# A nanobody against SsgA, one side chain at a time

The surface we are looking at is a patch of helices, rich in leucine and alanine, with charged residues and loops around its edge. It belongs to SsgA, a Streptomyces-type sporulation and cell division protein from Streptacidiphilus, and our binder is a nanobody that covers it.

Target sequence: MSMRISHDLIAYQVLSDRRSRAVATRLEYDDRRPHEVRVVFHTDRRDAVAWVFARDLLLDGLGAPSGCGDVRIQPSARGDGHLLSLLLTGEDGVALIELPAAEVGAFALQSLRLVPRGREPQPPDLDALTAQLLA

Starting nanobody: QVQLVESGGGLVQPGGRLRLSCAASGFESGVTIMQWYRQSPGTERELVAAIILLLDVADYGDSVKGRFTISRDNAKTTVYLEMNSLKPEDTATYYCSAVVRGWNYWGRGTQVTVSS

Modelled complex:
């Protein structure tokens, strides 16, 4: 059986130095697509806007600037460590979105609990004999 | 060179406690996420705990939630796993893992044995 994670939160689209707009936002992760995350924005229109990008881009962006293309993620200087900056470049322009970093972080860690990351050397199984001796 | 060094494992009685440490060194860029995994013979590796270092946000596997706590030392790139109310089922090799720019790094592991 496949497993899915979703978090609902409020993001803020930055419109100027002094203005932002609240946007209802849903983060989604599906173990059938383990390398992707999906972010769904519910704008003033009835139709939702979805962005799909690499989970690794999100994970890296929680600690340092990540991405060099249409999706860029980094900790925001504006929030004293409480905000995550998401820069989205589409055909119709650029959107700067700020997200609550702790809630995005919790989502990201839950995705790692569901599907561990990637392609690592496996640690050696050093202790099967030792565990027998210590029992 | 990149190193993860676990310490603090040992033999303990049921109901006891241990504190594991993992010191990370040799990383040119900062470590974003530190994790603890464990593996018993004949089983798959299980995620025990994870922490996002910049945010101090943590997550735990269901089998250890409420008994184990992951934390970090603000002065060093060291994380801890405080293990309370230990059970025989917690017997395993515990591995530290660090996530840096899309790479996972692993320590050599430390043995925890919970037995009478």
């Amino acid at each position: 059986m496949s497993m899915r994670i979703s978090h609902d939160l409020i993001a803020y689209q930055v419109l100027s130095d002094r203005r932002s707009r609240a946007v209802a936002t849903r983060l989604e992760y599906d173990d059938r697509r383990p390398h992707e995350v999906r972010v769904v924005f519910h704008t003033d229109r009835r139709d939702a806007v979805a962005w799909v990008f690499a989970r690794d881009l999100l994970l890296d962006g929680l600690g340092a600037p990540s991405g060099c293309g249409d999706v860029r993620i980094q900790p925001s200087a504006r929030g004293d460590g409480h905000l995550l900056s998401l820069l989205l470049t589409g055909e119709d322009g650029v959107a700067l979105i700020e997200l609550p970093a702790a809630e995005v972080g919790a989502f990201a860690l839950q995705s790692l609990r569901l599907v561990p990351r990637g392609r690592e050397p496996q640690p050696p199984d050093l202790d099967a004999l030792t565990a027998q001796l210590l029992a | 060179q990149v190193q993860l060094v676990e310490s603090g494992g040992g033999l303990v009685q049921p109901g006891g406690r241990l504190r594991l440490s993992c010191a990370a060194s040799g990383f040119e860029s900062g470590v974003t996420i530190m994790q603890w995994y464990r593996q018993s013979p004949g089983t798959e590796r299980e995620l025990v705990a994870a922490i996002i270092l910049l945010l101090d946000v943590a997550d735990y596997g269901d089998s250890v939630k409420g008994r184990f706590t992951i934390s970090r030392d603000n002065a060093k790139t060291t994380v801890y796993l405080e293990m309370n109310s230990l059970k025989p089922e917690d017997t395993a090799t515990y591995y530290c893992s660090a996530v840096v720019r899309g790479w996972n790094y692993w320590g050599r592991g430390t043995q925890v044995t919970v037995s009478s």

Numbering runs sequentially along each chain and follows no antibody scheme. Every structure here, and every effect on binding, comes from a predictive model rather than an experiment. We compare each variant with the incumbent, the best design so far.

## The helical face and its arginine

We begin with I33L, in the binder's CDR1, and it is predicted to be damaging. Isoleucine rests against the target's L59, L109 and L112. Leucine only grazes the last two, and the binder shifts its pose. The two side chains are the same size, so shape is the likely issue: isoleucine branches closer to the backbone.

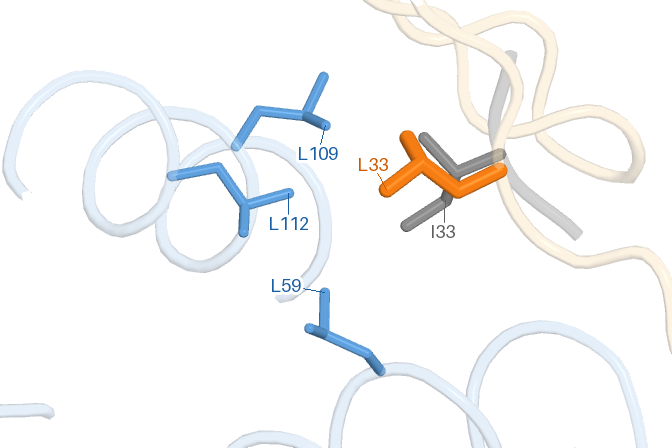
The binder's I33L beside target L59, L109 and L112, with the old side chain gray, the new one orange and target residues blue. Here and below, any dashes link polar atoms that lie close in one sampled model; the text counts only contacts that most of the models share.

The pair D59S/W103D is predicted to be severely damaging. In CDR2, the binder's D59 lies against target L109 and forms a salt bridge with target R113; serine keeps only the leucine contact. In CDR3, position 103 skims target R117 as either residue. The lost salt bridge is the natural suspect, though we cannot separate the swaps.

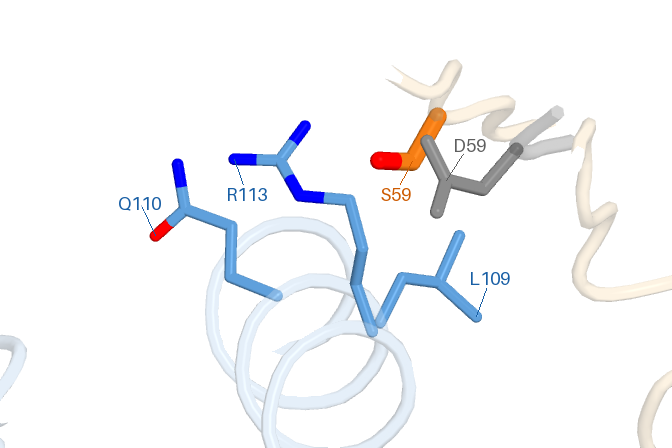
The binder's D59S with target L109, Q110 and R113.

## The backbone at the rim

For L54R, in CDR2, the prediction is advantageous. Leucine simply leans on target P75. Arginine keeps that contact and adds hydrogen bonds to the backbone of target L62 and G81, plausibly because its long arm carries donors out to free carbonyls. The binder's R101 also gains a hydrogen bond to the backbone of target P65. L54R enters the incumbent.

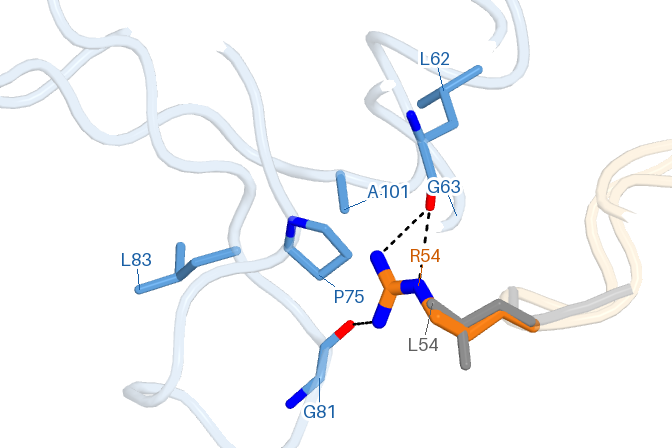
The binder's L54R among target L62, G63, P75, G81, L83 and A101.

R101Q, in CDR3, is predicted to be damaging. The shorter, neutral glutamine gives up that bond and just brushes target D60, A64 and P65. Elsewhere, the binder's Y60 loses its backbone hydrogen bond to target R113, so the cost may extend beyond the swapped residue.

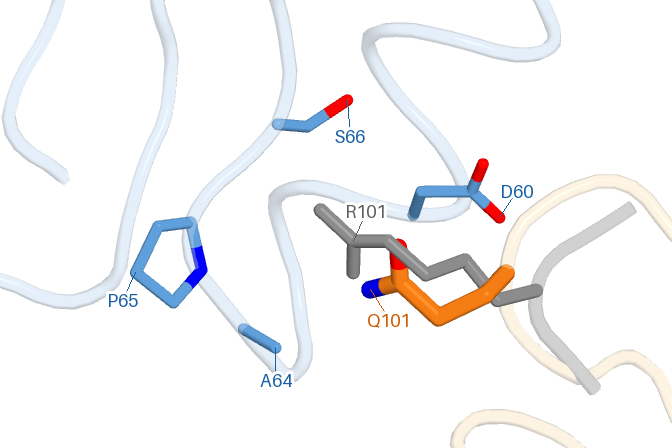
The binder's R101Q near target D60, A64, P65 and S66.

## The leucine patch and its borders

Now take I33V/I52V, which is predicted to be tolerated, with no real change. Both valines keep contact with target L109, and V52, in CDR2, retains target G105 and adds L62. The binder's N104 gains a hydrogen bond to target R117, while its R101 loses the one to target P65. These may cancel, and the incumbent stays.

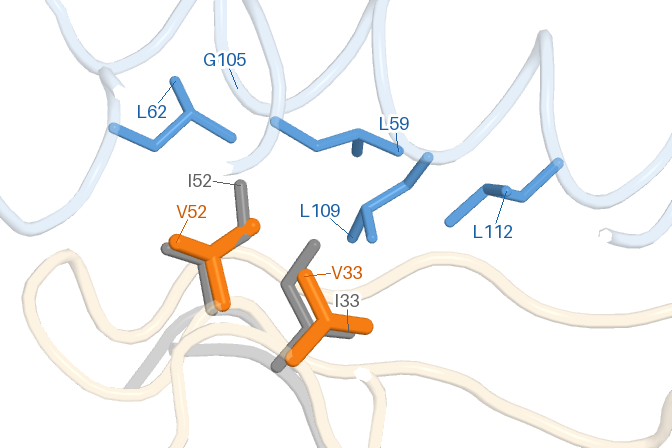
The binder's I52V and I33V with target L59, L62, G105, L109 and L112.

Heavy damage is predicted for T32E/A58L. The binder's T32 sits against target L62, whereas glutamate puts a negative charge near target D60, a likely repulsion. Position 58 hardly reaches target L109 before or after, and the bond from binder Y60 to target R113 disappears.

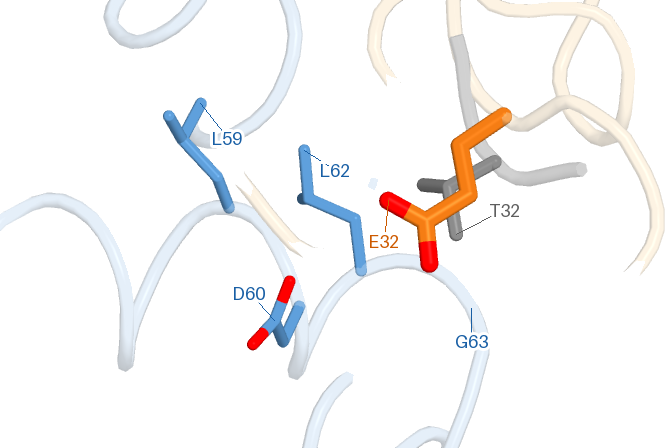
The binder's T32E beside target L59, D60, L62 and G63.

R54V/R101Y is also predicted to be severely damaging. It removes both binder arginines that bond to the target's backbone, at L62, G81 and P65. The model cannot place this variant with confidence, so we have no new contacts to read.

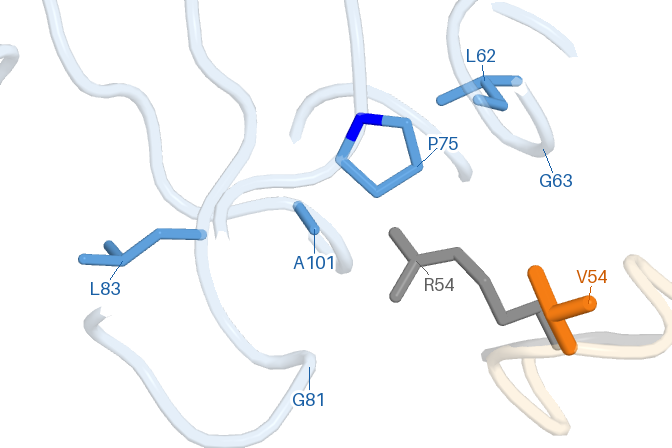
The binder's R54V with target L62, P75, G81 and L83.

I52V/A58T is predicted to be advantageous. Valine again adds target L62 to the G105 and L109 contacts, while threonine, like alanine, scarcely meets L109. The binder's I33 regains target L112, and its R45 picks up a backbone hydrogen bond to target R119. Perhaps the whole face seats better, but neither swap is tested alone. Both are carried forward.

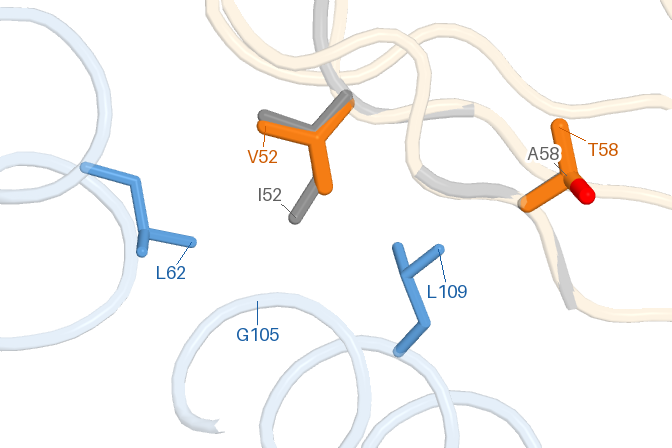
The binder's I52V and A58T with target L62, G105 and L109.

With V57Y/W103Y, the predicted damage is large. In CDR2, the binder's V57 fits against target A102 and A106, while its W103 only skims target R117. No reliable pose emerges for the tyrosines. A ring may be too bulky against those alanines, but that remains a guess.

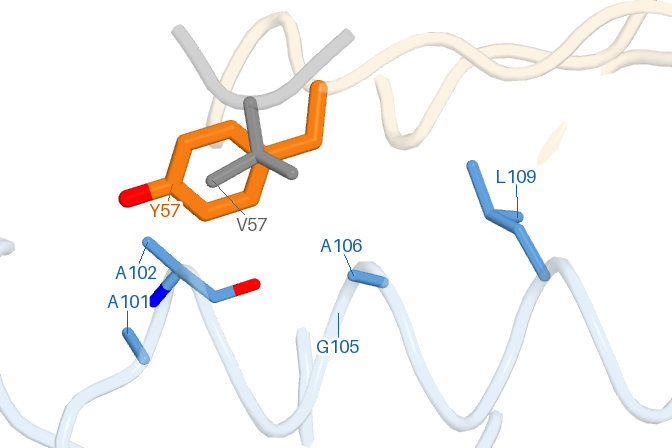
The binder's V57Y facing target A101, A102, G105, A106 and L109.

V52T/N104L is predicted to be very damaging. Threonine has valine's shape but is polar, and it keeps only target L109, losing L62 and G105. Leucine at 104 lies against target R117 and G118 but cannot make asparagine's hydrogen bond to the R117 backbone. Binder T32 gains contact with target D60, yet the bonds from binder R45 to target R119 and binder R54 to target L62 vanish. Either polarity change could be responsible.

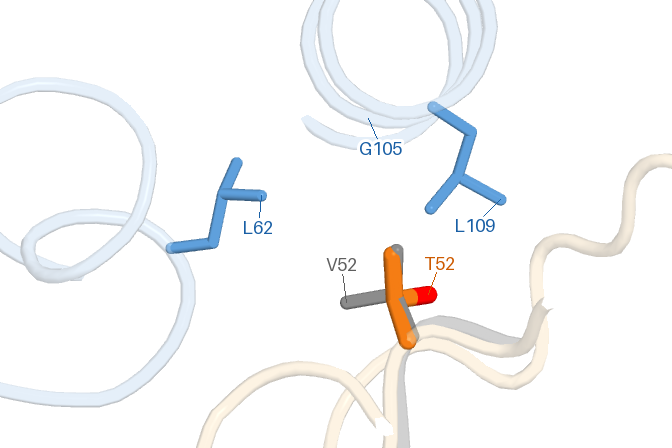
The binder's V52T with target L62, G105 and L109.

## Around D60 and R117

In CDR3, R101H/G102N is predicted to be tolerated, leaving things about level. In this incumbent, both binder positions touch the target only lightly, around D60 and R117. Each new residue makes a backbone hydrogen bond to target R117, but binder R45 loses its bond to target R119. We keep the incumbent.

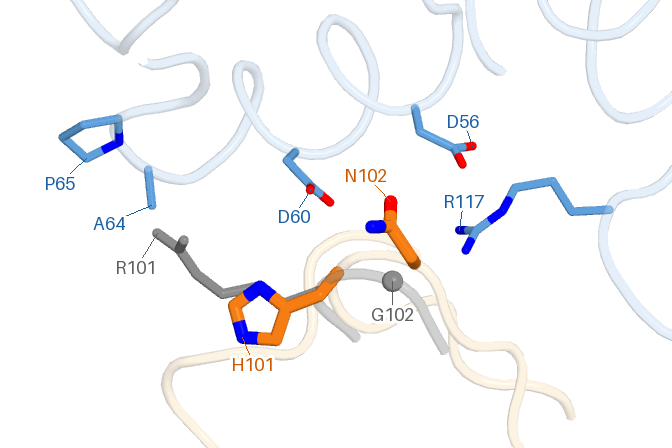
The binder's R101H and G102N with target D56, D60, A64, P65 and R117.

The prediction for T32K/I51M is damaging. Lysine trades threonine's contact with target L62 for G63, and forms no salt bridge with nearby target D60. Position 51 stays at the fringe of target L109, and the binder's R45 bond goes again. Both long, charged replacements at 32 lose the leucine contact, which hints that a compact residue fits better.

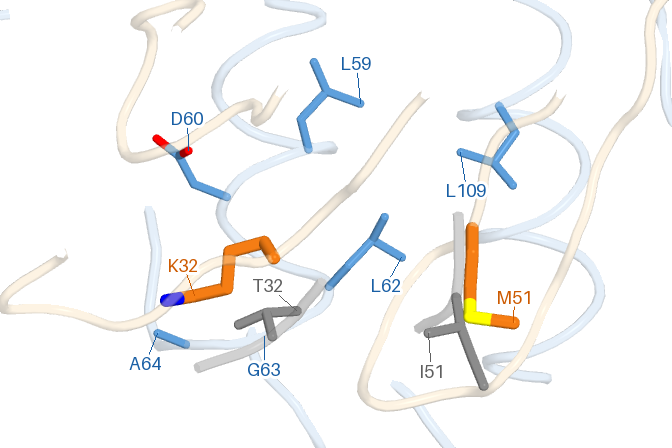
The binder's T32K and I51M with target D60, L62, G63 and L109.

G30T, in CDR1, is predicted to be tolerated, without a net gain. Glycine has no stable contact, and threonine merely grazes target G63 and A64. Binder T32 and W103 pick up target D60 and P121 respectively, while the binder's R45 bond is lost. The incumbent stands.

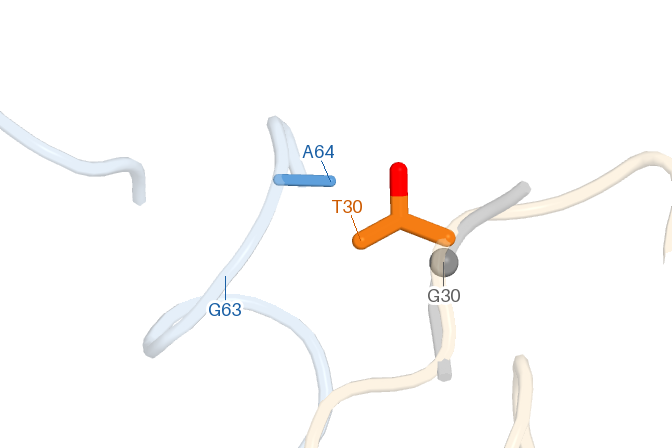
The binder's G30T near target G63 and A64.

I33Y is predicted to be damaging. Tyrosine keeps target L112, reaches L59 and hydrogen bonds to R117, but it abandons L109, and binder N104 stops packing against target R117. Taken with the leucine and valine variants, this suggests that 33 prefers a side chain branched near the backbone and seated on target L109.

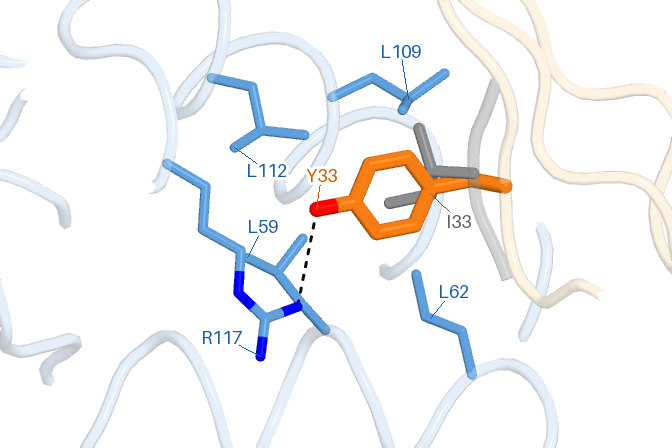
The binder's I33Y among target L59, L62, L109, L112 and R117.

V99L/N104Q, both in CDR3, is predicted to be advantageous. Valine and asparagine both press against target R117, and asparagine bonds to its backbone. Their replacements touch it only lightly, with leucine also brushing target L59 and L112. Binder G102 gains a backbone hydrogen bond to target D60, while binder I33 loses target L112. These contacts do not readily explain the gain. Both swaps are kept.

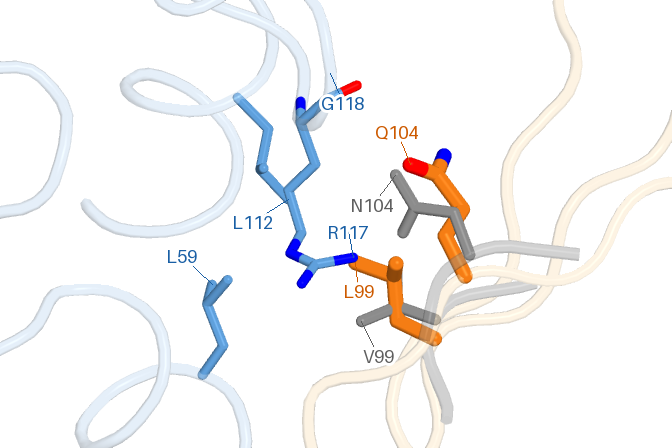
The binder's N104Q and V99L with target L59, L112, R117 and G118.

## The whole interface

That variant is our best overall. It carries I52V/L54R/A58T/V99L/N104Q, has a confidently modelled interface, and is predicted to be far better than the start.

Final nanobody: QVQLVESGGGLVQPGGRLRLSCAASGFESGVTIMQWYRQSPGTERELVAAIVLRLDVTDYGDSVKGRFTISRDNAKTTVYLEMNSLKPEDTATYYCSALVRGWQYWGRGTQVTVSS

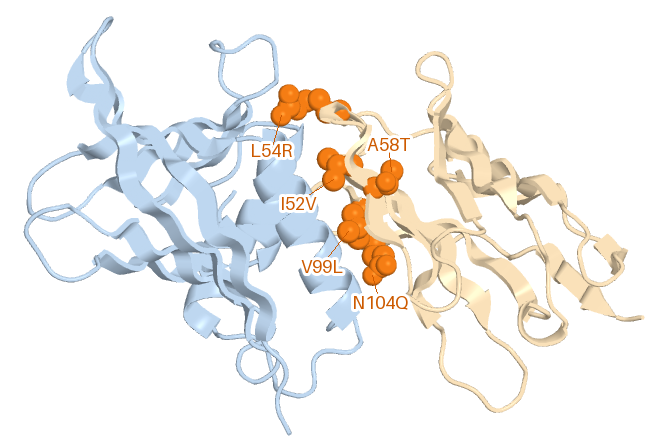
The final complex, with the target pale blue, the binder pale orange and the side chains that differ from the start as orange spheres.

So what does this target want? The predictions favor compact hydrophobic side chains on its helices: binder I33 and V52 on target L109, T32 and V52 on target L62, and V57 on target A102 and A106.

Around that core, they favor polar anchors. Binder R54 and R101 bond to the target's backbone, with R54 the only gain traced to a single swap. Binder D59 and Y60 hold target R113, the backbone of binder G102 meets target D60 and R117, and framework E44 pairs with target R119.

They disfavor leucine or tyrosine at binder position 33, and glutamine at 101. More tentatively, since these swaps come in pairs, they argue against a charge at 32, a polar residue at 52, a large ring at 57 and losing the acid at 59.